# A nanobody on the helical surface of coproheme decarboxylase

Let's begin with the surface our binder covers. The target is coproheme decarboxylase from Listeria monocytogenes, and the site is a mostly helical patch where hydrophobic side chains lie among polar and charged ones. Every structure and outcome here is computed, with designs judged at their predicted interface, and nothing is measured.

Here is the target: MNEAVKTLDGWFCLHDFRSIDWAAWRELNPGNQELMLNELSHFLSDMEITKNIGEGEHTIYSILGQKADLVFFTLRDSLEALNEVENRFNKLAIADYLLPTYSYISVVELSNYLASHMAGGDDPYQNKGVRARLYPALPPKKHICFYPMSKKRDGADNWYMLPMEERQQLIRDHGLIGRSYAGKVQQIIGGSIGFDDYEWGVTLFSDDALEFKRIVTEMRFDEASARYAEFGSFFIGNLLLSEQLSKLFTI

And here is the starting nanobody: QVQLQESGGGLVQAGGSLRLSCAASGRTSDIAQVGWFRQAPGKEREFVAAVVWDDGSTYNADSVKGRFTISRDNAKNTVSLQMNSLKPEDTAVYYCAALVRSEGRGRPEFYWGQGTQVTVSS

Computed backbone of the complex, before any changes:
Amino acid sequence: MNEAVKTLDGWFCLHDFRSIDWAAWRELNPGNQELMLNELSHFLSDMEITKNIGEGEHTIYSILGQKADLVFFTLRDSLEALNEVENRFNKLAIADYLLPTYSYISVVELSNYLASHMAGGDDPYQNKGVRARLYPALPPKKHICFYPMSKKRDGADNWYMLPMEERQQLIRDHGLIGRSYAGKVQQIIGGSIGFDDYEWGVTLFSDDALEFKRIVTEMRFDEASARYAEFGSFFIGNLLLSEQLSKLFTI
Amino acid sequence: QVQLQESGGGLVQAGGSLRLSCAASGRTSDIAQVGWFRQAPGKEREFVAAVVWDDGSTYNADSVKGRFTISRDNAKNTVSLQMNSLKPEDTAVYYCAALVRSEGRGRPEFYWGQGTQVTVSS
């Protein structure tokens, strides 16, 4: 009988993907546009205050292609705090021009085994190294890549029916690929079992977007991914600083 | 459904002060934000300052920071713009605008006043 993997959990994550209603936006009086952009700027200033006191994280990326135009990526220590942010955002006047496209809810996680080893018998939630992995800062990298993924449960390719030792070997082999991209790609991996349609939400950050192609290509040939992984849609974006938002909407 | 009336404009020497007022009437309970804009002759209308109705937070354009202060009078449904250290470049028609939340599923509504002239002589 296979035992369920235990985790420690950190930030609750919301990826909020929006598309801009450009036709409706272009028809607005420029003064009306500015009034709404100032309301958005005020909201973002409050998000910065929350970040500066260590109670959350946030970032915005401009998404390329037709799947979305923007992502608002928010980290909080509870679902209640995420819901408060989401509700306040949707009450902004500009939100009526930011059409919902996709969303993803997840939780940053760390294996209980690794966390307990790092803590040396103490409460792992009080260990500074464990907390830094559970509550990471969002890096100010030029590019983002987000994709949801699951492990297959199809016949012979059932990840959850593998003996624990076999899963651990596959995870170690996969981890070697991830470590070879240290300094090039930063990852935030959110567990989403019980929260969303896939089992993980993977967020990648890099100053060189070709690193996303390189790491994902290499992972395609790793057995954990090649045999067992199932990927959702990929979202690729460029960092959008809050002072650049009004420039984006300026026609 | 919301009417805005500006007042307090006039002629003033450079370095002087004026206080503009914007009185809101009609269905004022749904106002979310009130802002001031200005338009100089031959130029496009530009943002000056705004106040959020619920919590009193304010925003100013960079060109007026430190000189202009927007405030809300809780009792009177009015918004004021205190303009200090006025410069000839501040000469414009000043407009009050309100962003109003629609009840239900409508998009936000916008209302504008008629404008009040401010002239700053050198």

Numbering runs sequentially along each chain, without an antibody scheme. Each trial edits the best design so far, which we'll call the baseline.

Initially, the binder's framework residues F37, F47 and W112 cover the target's G31 to N38. The binder's CDR2 reaches target H42, and its CDR3 spans from target L35 across to D96 and Y97.

## CDR3 and the neighbouring loops

Trial 1 is F110->W. Relative to the baseline, it makes the predicted interaction much weaker. The binder's phenylalanine rests against target N32, L35 and M36, while the tryptophan variant has no reliable pose. I infer that this spot is particular about side-chain shape, and that being aromatic is not enough.

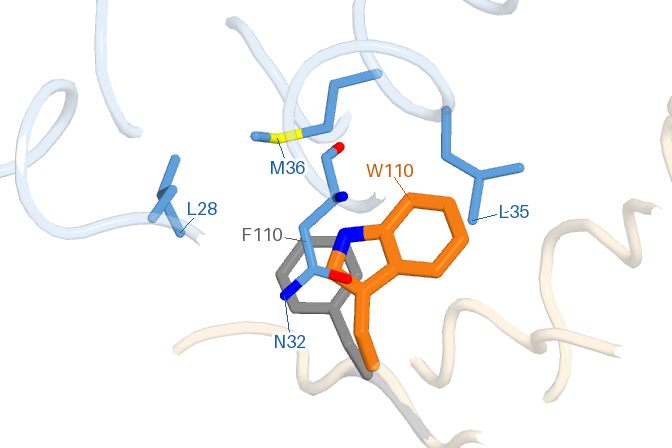
F110->W is overlaid on the earlier pose near target L28, N32, L35 and M36, with the old side chain gray, the new one orange and the target's residues blue. Only one of the repeated predictions is pictured each time, with dashes for its possible hydrogen bonds; only those that persist from model to model count as bonds in the text.

Trial 2 is A32->H/T58->S/R107->L. Set against the baseline, this variant is a much stronger predicted binder, and we carry it forward. In the binder's CDR1, H32 reaches target A93, where alanine had no steady contact. In CDR2, S58 only grazes target H42. In CDR3, R107 gives up a salt bridge to target D21, a hydrogen bond to the D96 backbone and contact with D96 and Y97, and the leucine lies against target E27.

The pose shifts too. Binder Y59, L99 and P108 gain target E39, N32 and L28 respectively, while L99 and P108 leave A93 and F110 leaves M36. We can't credit any single edit, but the salt bridge is evidently dispensable in the model.

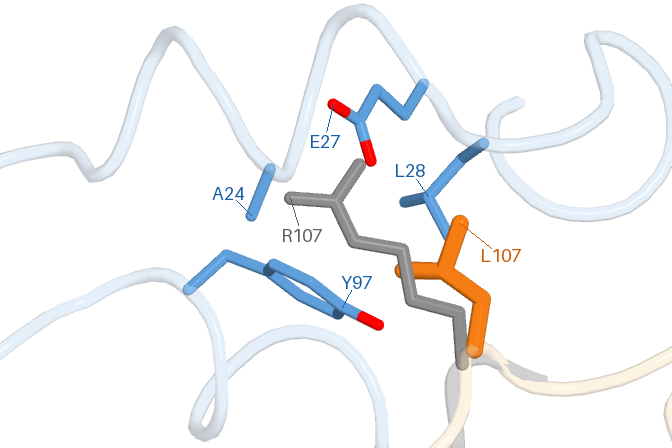
R107->L is shown with the old binder overlaid on the new pose, near target A24, E27, L28 and Y97.

Trial 3, Q33->R/S57->D/L107->I, appears in the prediction to impair binding severely. In the baseline, binder Q33 touches target L35, S57 brushes H42 and L107 meets E27. The variant can't be placed with confidence. Arginine may be awkward beside the hydrophobic L35, but the other edits could equally be responsible.

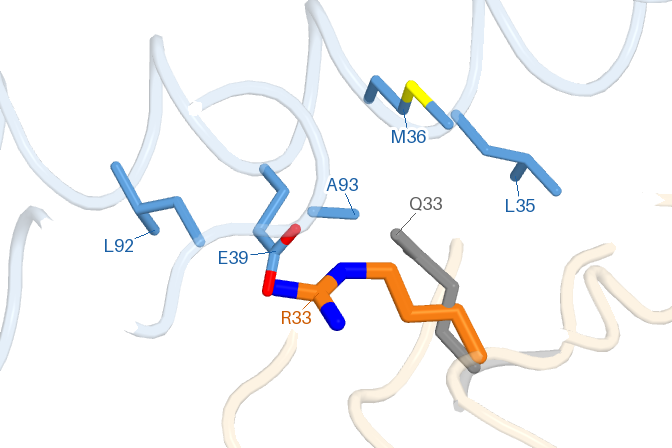
Q33->R is overlaid on the earlier pose, with target L35, M36, E39, L92 and A93.

In trial 4, S57->I/P108->V/F110->Y makes the modelled interaction far weaker than the baseline's. Binder S57 has little contact to lose, but P108 sits against target L28, and F110 against N29, G31, N32 and L35. No dependable pose remains. Valine removes proline's backbone constraint and tyrosine adds a hydroxyl, either of which might unsettle CDR3.

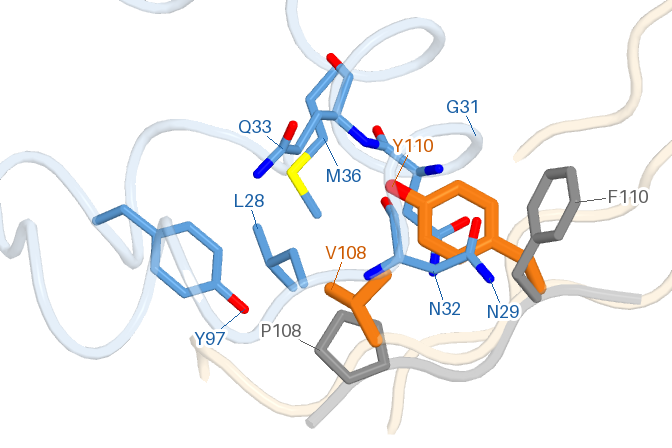
F110->Y and P108->V are overlaid on the earlier pose, among target L28, N29, G31, N32, Q33, M36 and Y97.

## Around the target's L35 and A93

Trial 5 gives us L99->D/L107->V/F110->R, a much weaker predicted binder than the baseline. Binder L99 normally touches target N32, L35 and M36, and F110 shares N32 and L35 with it. This variant puts charges at both positions, shortens the side chain that meets target E27, and finds no convincing pose. Burying charges against hydrophobic surface is a plausible cost.

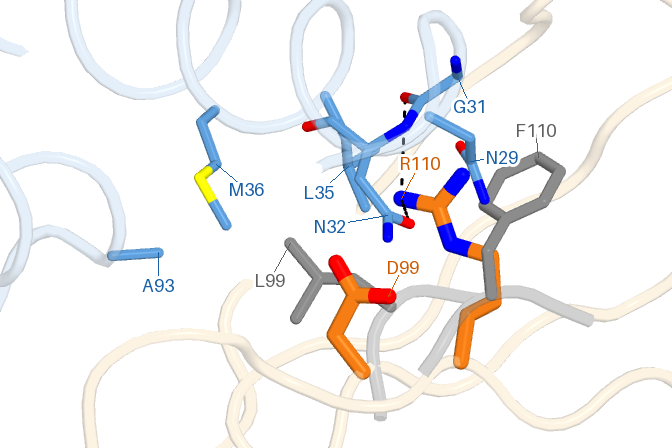
F110->R and L99->D are shown with target N29, G31, N32, L35, M36 and A93.

Trial 6, L99->I, appears to improve predicted binding, and it becomes the baseline. Leucine touches target N32, L35 and M36, whereas isoleucine touches L35 and A93. Binder L107 moves from target E27 to D96 and Y97, and P108 gains D96. Meanwhile, binder Q33 loosens from target L35, and F47 loses E34.

This edit stands alone, so it earns the credit. Isoleucine is just as large and similarly hydrophobic, but branches nearer the backbone, and that shape seems to seat CDR3 better across the two stretches of target.

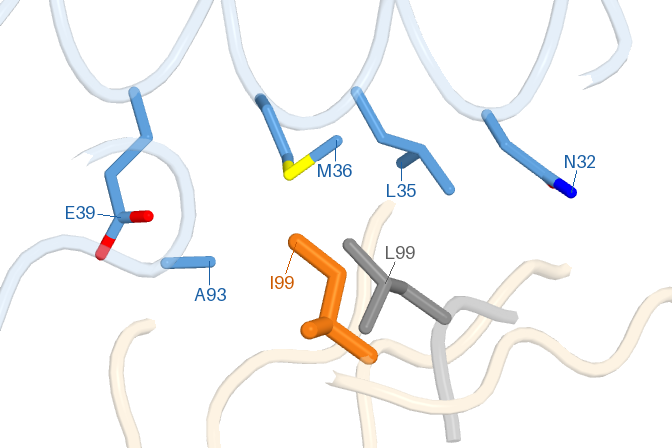
L99->I is shown beside target N32, L35, M36, E39 and A93.

Trial 7 is L107->I/F110->Y, which leaves the computed interaction far weaker than the baseline's. Binder L107 now lies on target D96 and Y97, and F110 on L28, N32 and M36. Both edits look conservative, yet the pose becomes uncertain. Each has appeared before in a different unfavourable combination, so we can't separate them.

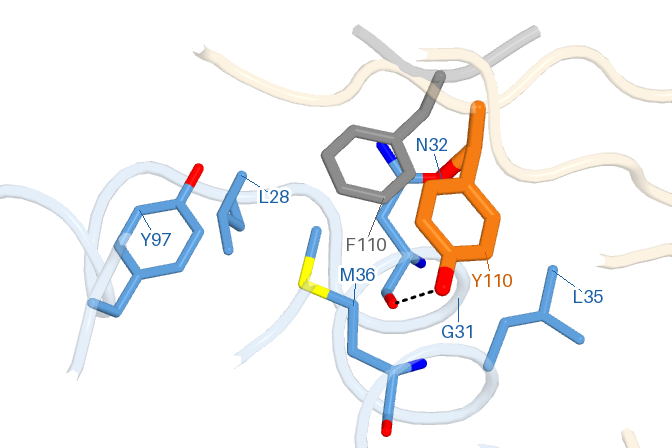
F110->Y is shown among target L28, G31, N32, L35, M36 and Y97.

In trial 8, the I99->Y/L107->K variant is predicted to bind much more weakly than the baseline. A large ring replaces the compact side chain between target L35 and A93, and a charge replaces the leucine on D96 and Y97. Lysine could in principle pair with that aspartate, but no trustworthy pose emerges. Crowding at binder position 99 is one possible reason.

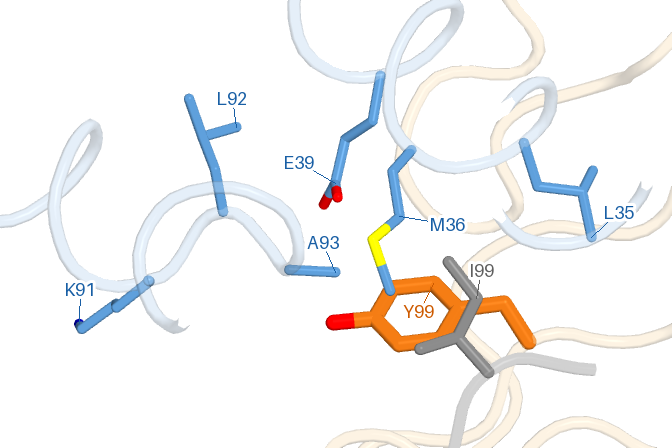
I99->Y is shown with target L35, M36, E39, K91, L92 and A93.

Trial 9, H32->K/P108->M, appears to impair modelled binding sharply. In the baseline, binder H32 touches and hydrogen-bonds to target E39, while P108 nestles against A93, D96 and Y97. The variant has no well-defined placement. Both edits trade a ring for a flexible chain, so I suspect that shape matters more here than offering E39 an opposite charge.

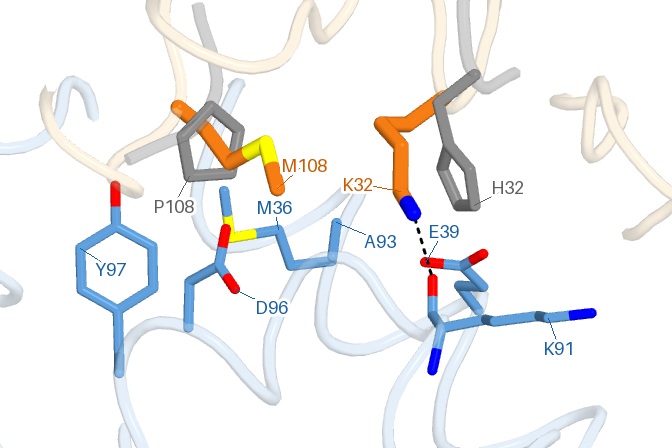
P108->M and H32->K are shown with target M36, E39, K91, A93, D96 and Y97.

## Beside the target's N32 and M36

With trial 10, A97->V/I99->L/F110->K, the predicted interaction falls far below the baseline's. Binder A97 and I99 both touch target L35, and F110 covers L28, N32 and M36. The variant's pose is unreliable. Leucine at 99 supported a pose earlier, so suspicion falls more on the bulkier valine or the charged lysine.

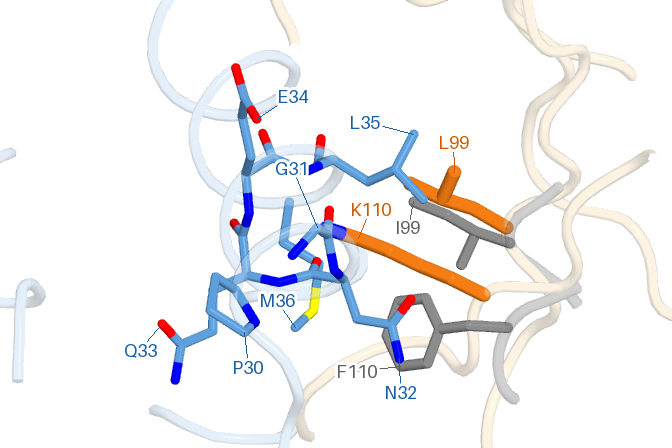
F110->K and I99->L are overlaid on the earlier pose, along target P30, G31, N32, Q33, E34, L35 and M36.

Trial 11, S57->D/F110->M, gives a far weaker computed binder than the baseline, with no credible pose. Binder S57 has no steady contact by now, which points toward the loss of the ring against target L28, N32 and M36. Hydrophobicity alone may not suffice, although the added aspartate could also matter.

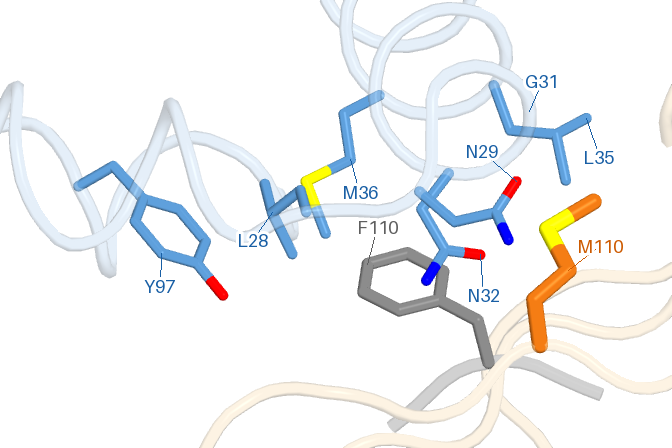
F110->M is shown among target L28, N29, G31, N32, L35, M36 and Y97.

Trial 12, Y59->F/G106->D/F110->K, appears to impair predicted binding heavily. Binder Y59, which lies against target E39 and H42, loses its hydroxyl. Binder G106, which skims target D96, gains a like charge that could repel it. Lysine again replaces the ring beside target L28 and M36. The pose is left unresolved, and any of these might contribute.

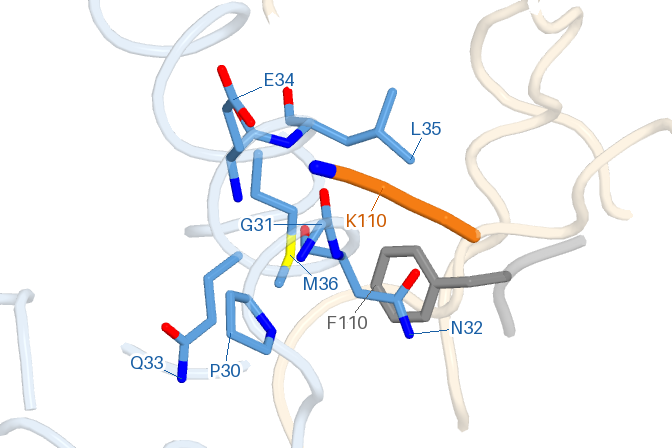
F110->K is overlaid on the earlier pose, beside target P30, G31, N32, Q33, E34, L35 and M36.

## The target's E39 and the outer CDR3

In trial 13, Q33->V/E103->P makes the predicted interaction stronger than the baseline's, and we keep both edits. The binder's glutamine only brushes target L35 and E39. Valine settles against E39, and binder I99 gains target M36. Binder position 103 has no steady contact before or after. A compact valine may fit more closely, or proline may stiffen CDR3, but this trial can't distinguish them.

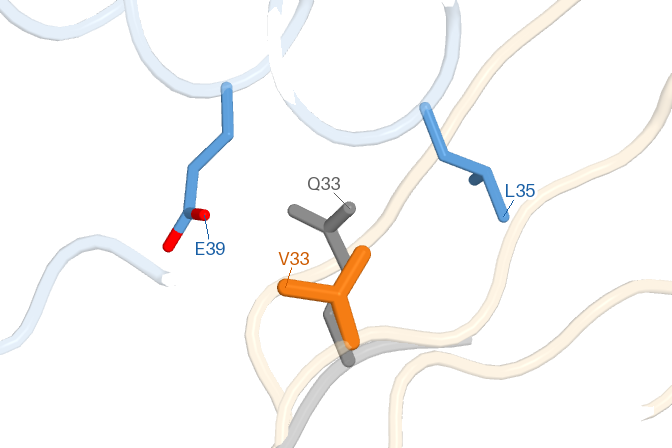
Q33->V is shown next to target L35 and E39.

Trial 14, R105->A, gives a predicted binder about equivalent to the baseline, which stays in place. Neither side chain makes steady contact with the target, so it seems reasonable that removing this charge changes little.

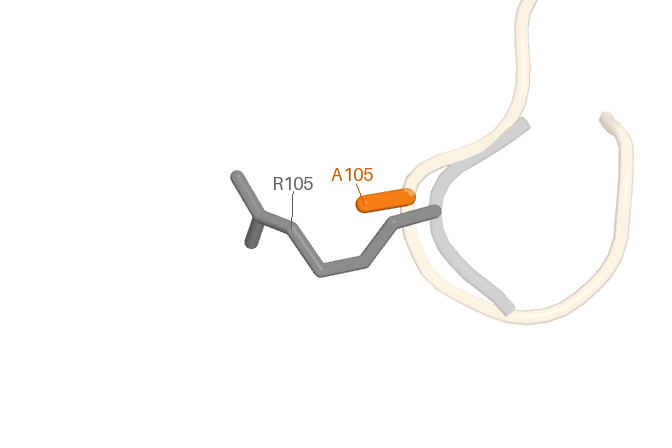
R105->A is shown with no target residue near enough to draw.

## The assembled interface

The best design is the one from trial 13, carrying A32->H/Q33->V/T58->S/L99->I/E103->P/R107->L. It has a confidently modelled interface and is predicted to bind far better than the start.

Its sequence is: QVQLQESGGGLVQAGGSLRLSCAASGRTSDIHVVGWFRQAPGKEREFVAAVVWDDGSSYNADSVKGRFTISRDNAKNTVSLQMNSLKPEDTAVYYCAAIVRSPGRGLPEFYWGQGTQVTVSS

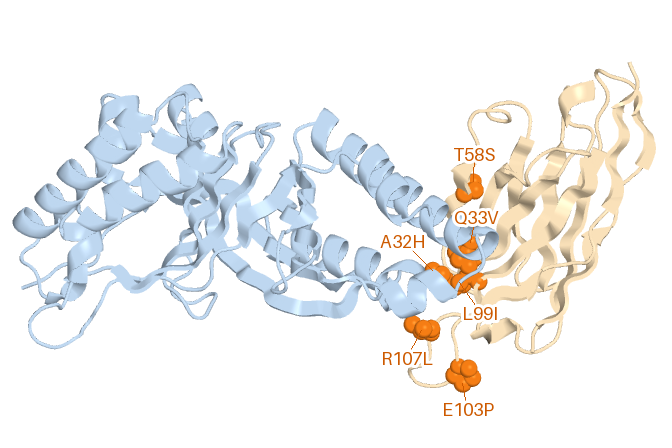
The final complex has the target in pale blue, the binder in pale orange and the side chains that differ from the start as orange spheres.

So what does this target want? The predictions favor closely fitted hydrophobic side chains in the binder's CDR3: isoleucine at 99 against target L35, M36 and A93, phenylalanine at 110 against L28, N32 and M36, and leucine at 107 with proline at 108 over D96 and Y97.

Around target E39, they favor a compact valine at binder position 33 and a histidine at 32, which hydrogen-bonds to both E39 and the target's K91 backbone. Binder Y59 covers target N38, E39 and H42. The unedited framework completes the interface, with F37 on target E34 and L35, F47 on N38, and W112 touching G31 and hydrogen-bonding to N32.

The predictions argue against replacing binder F110, and against charge or extra bulk at 99, though most of that evidence comes from combined edits. Even a swap between isomers can matter at these contacts, whereas binder position 105, away from the target, appears to have little need of its arginine.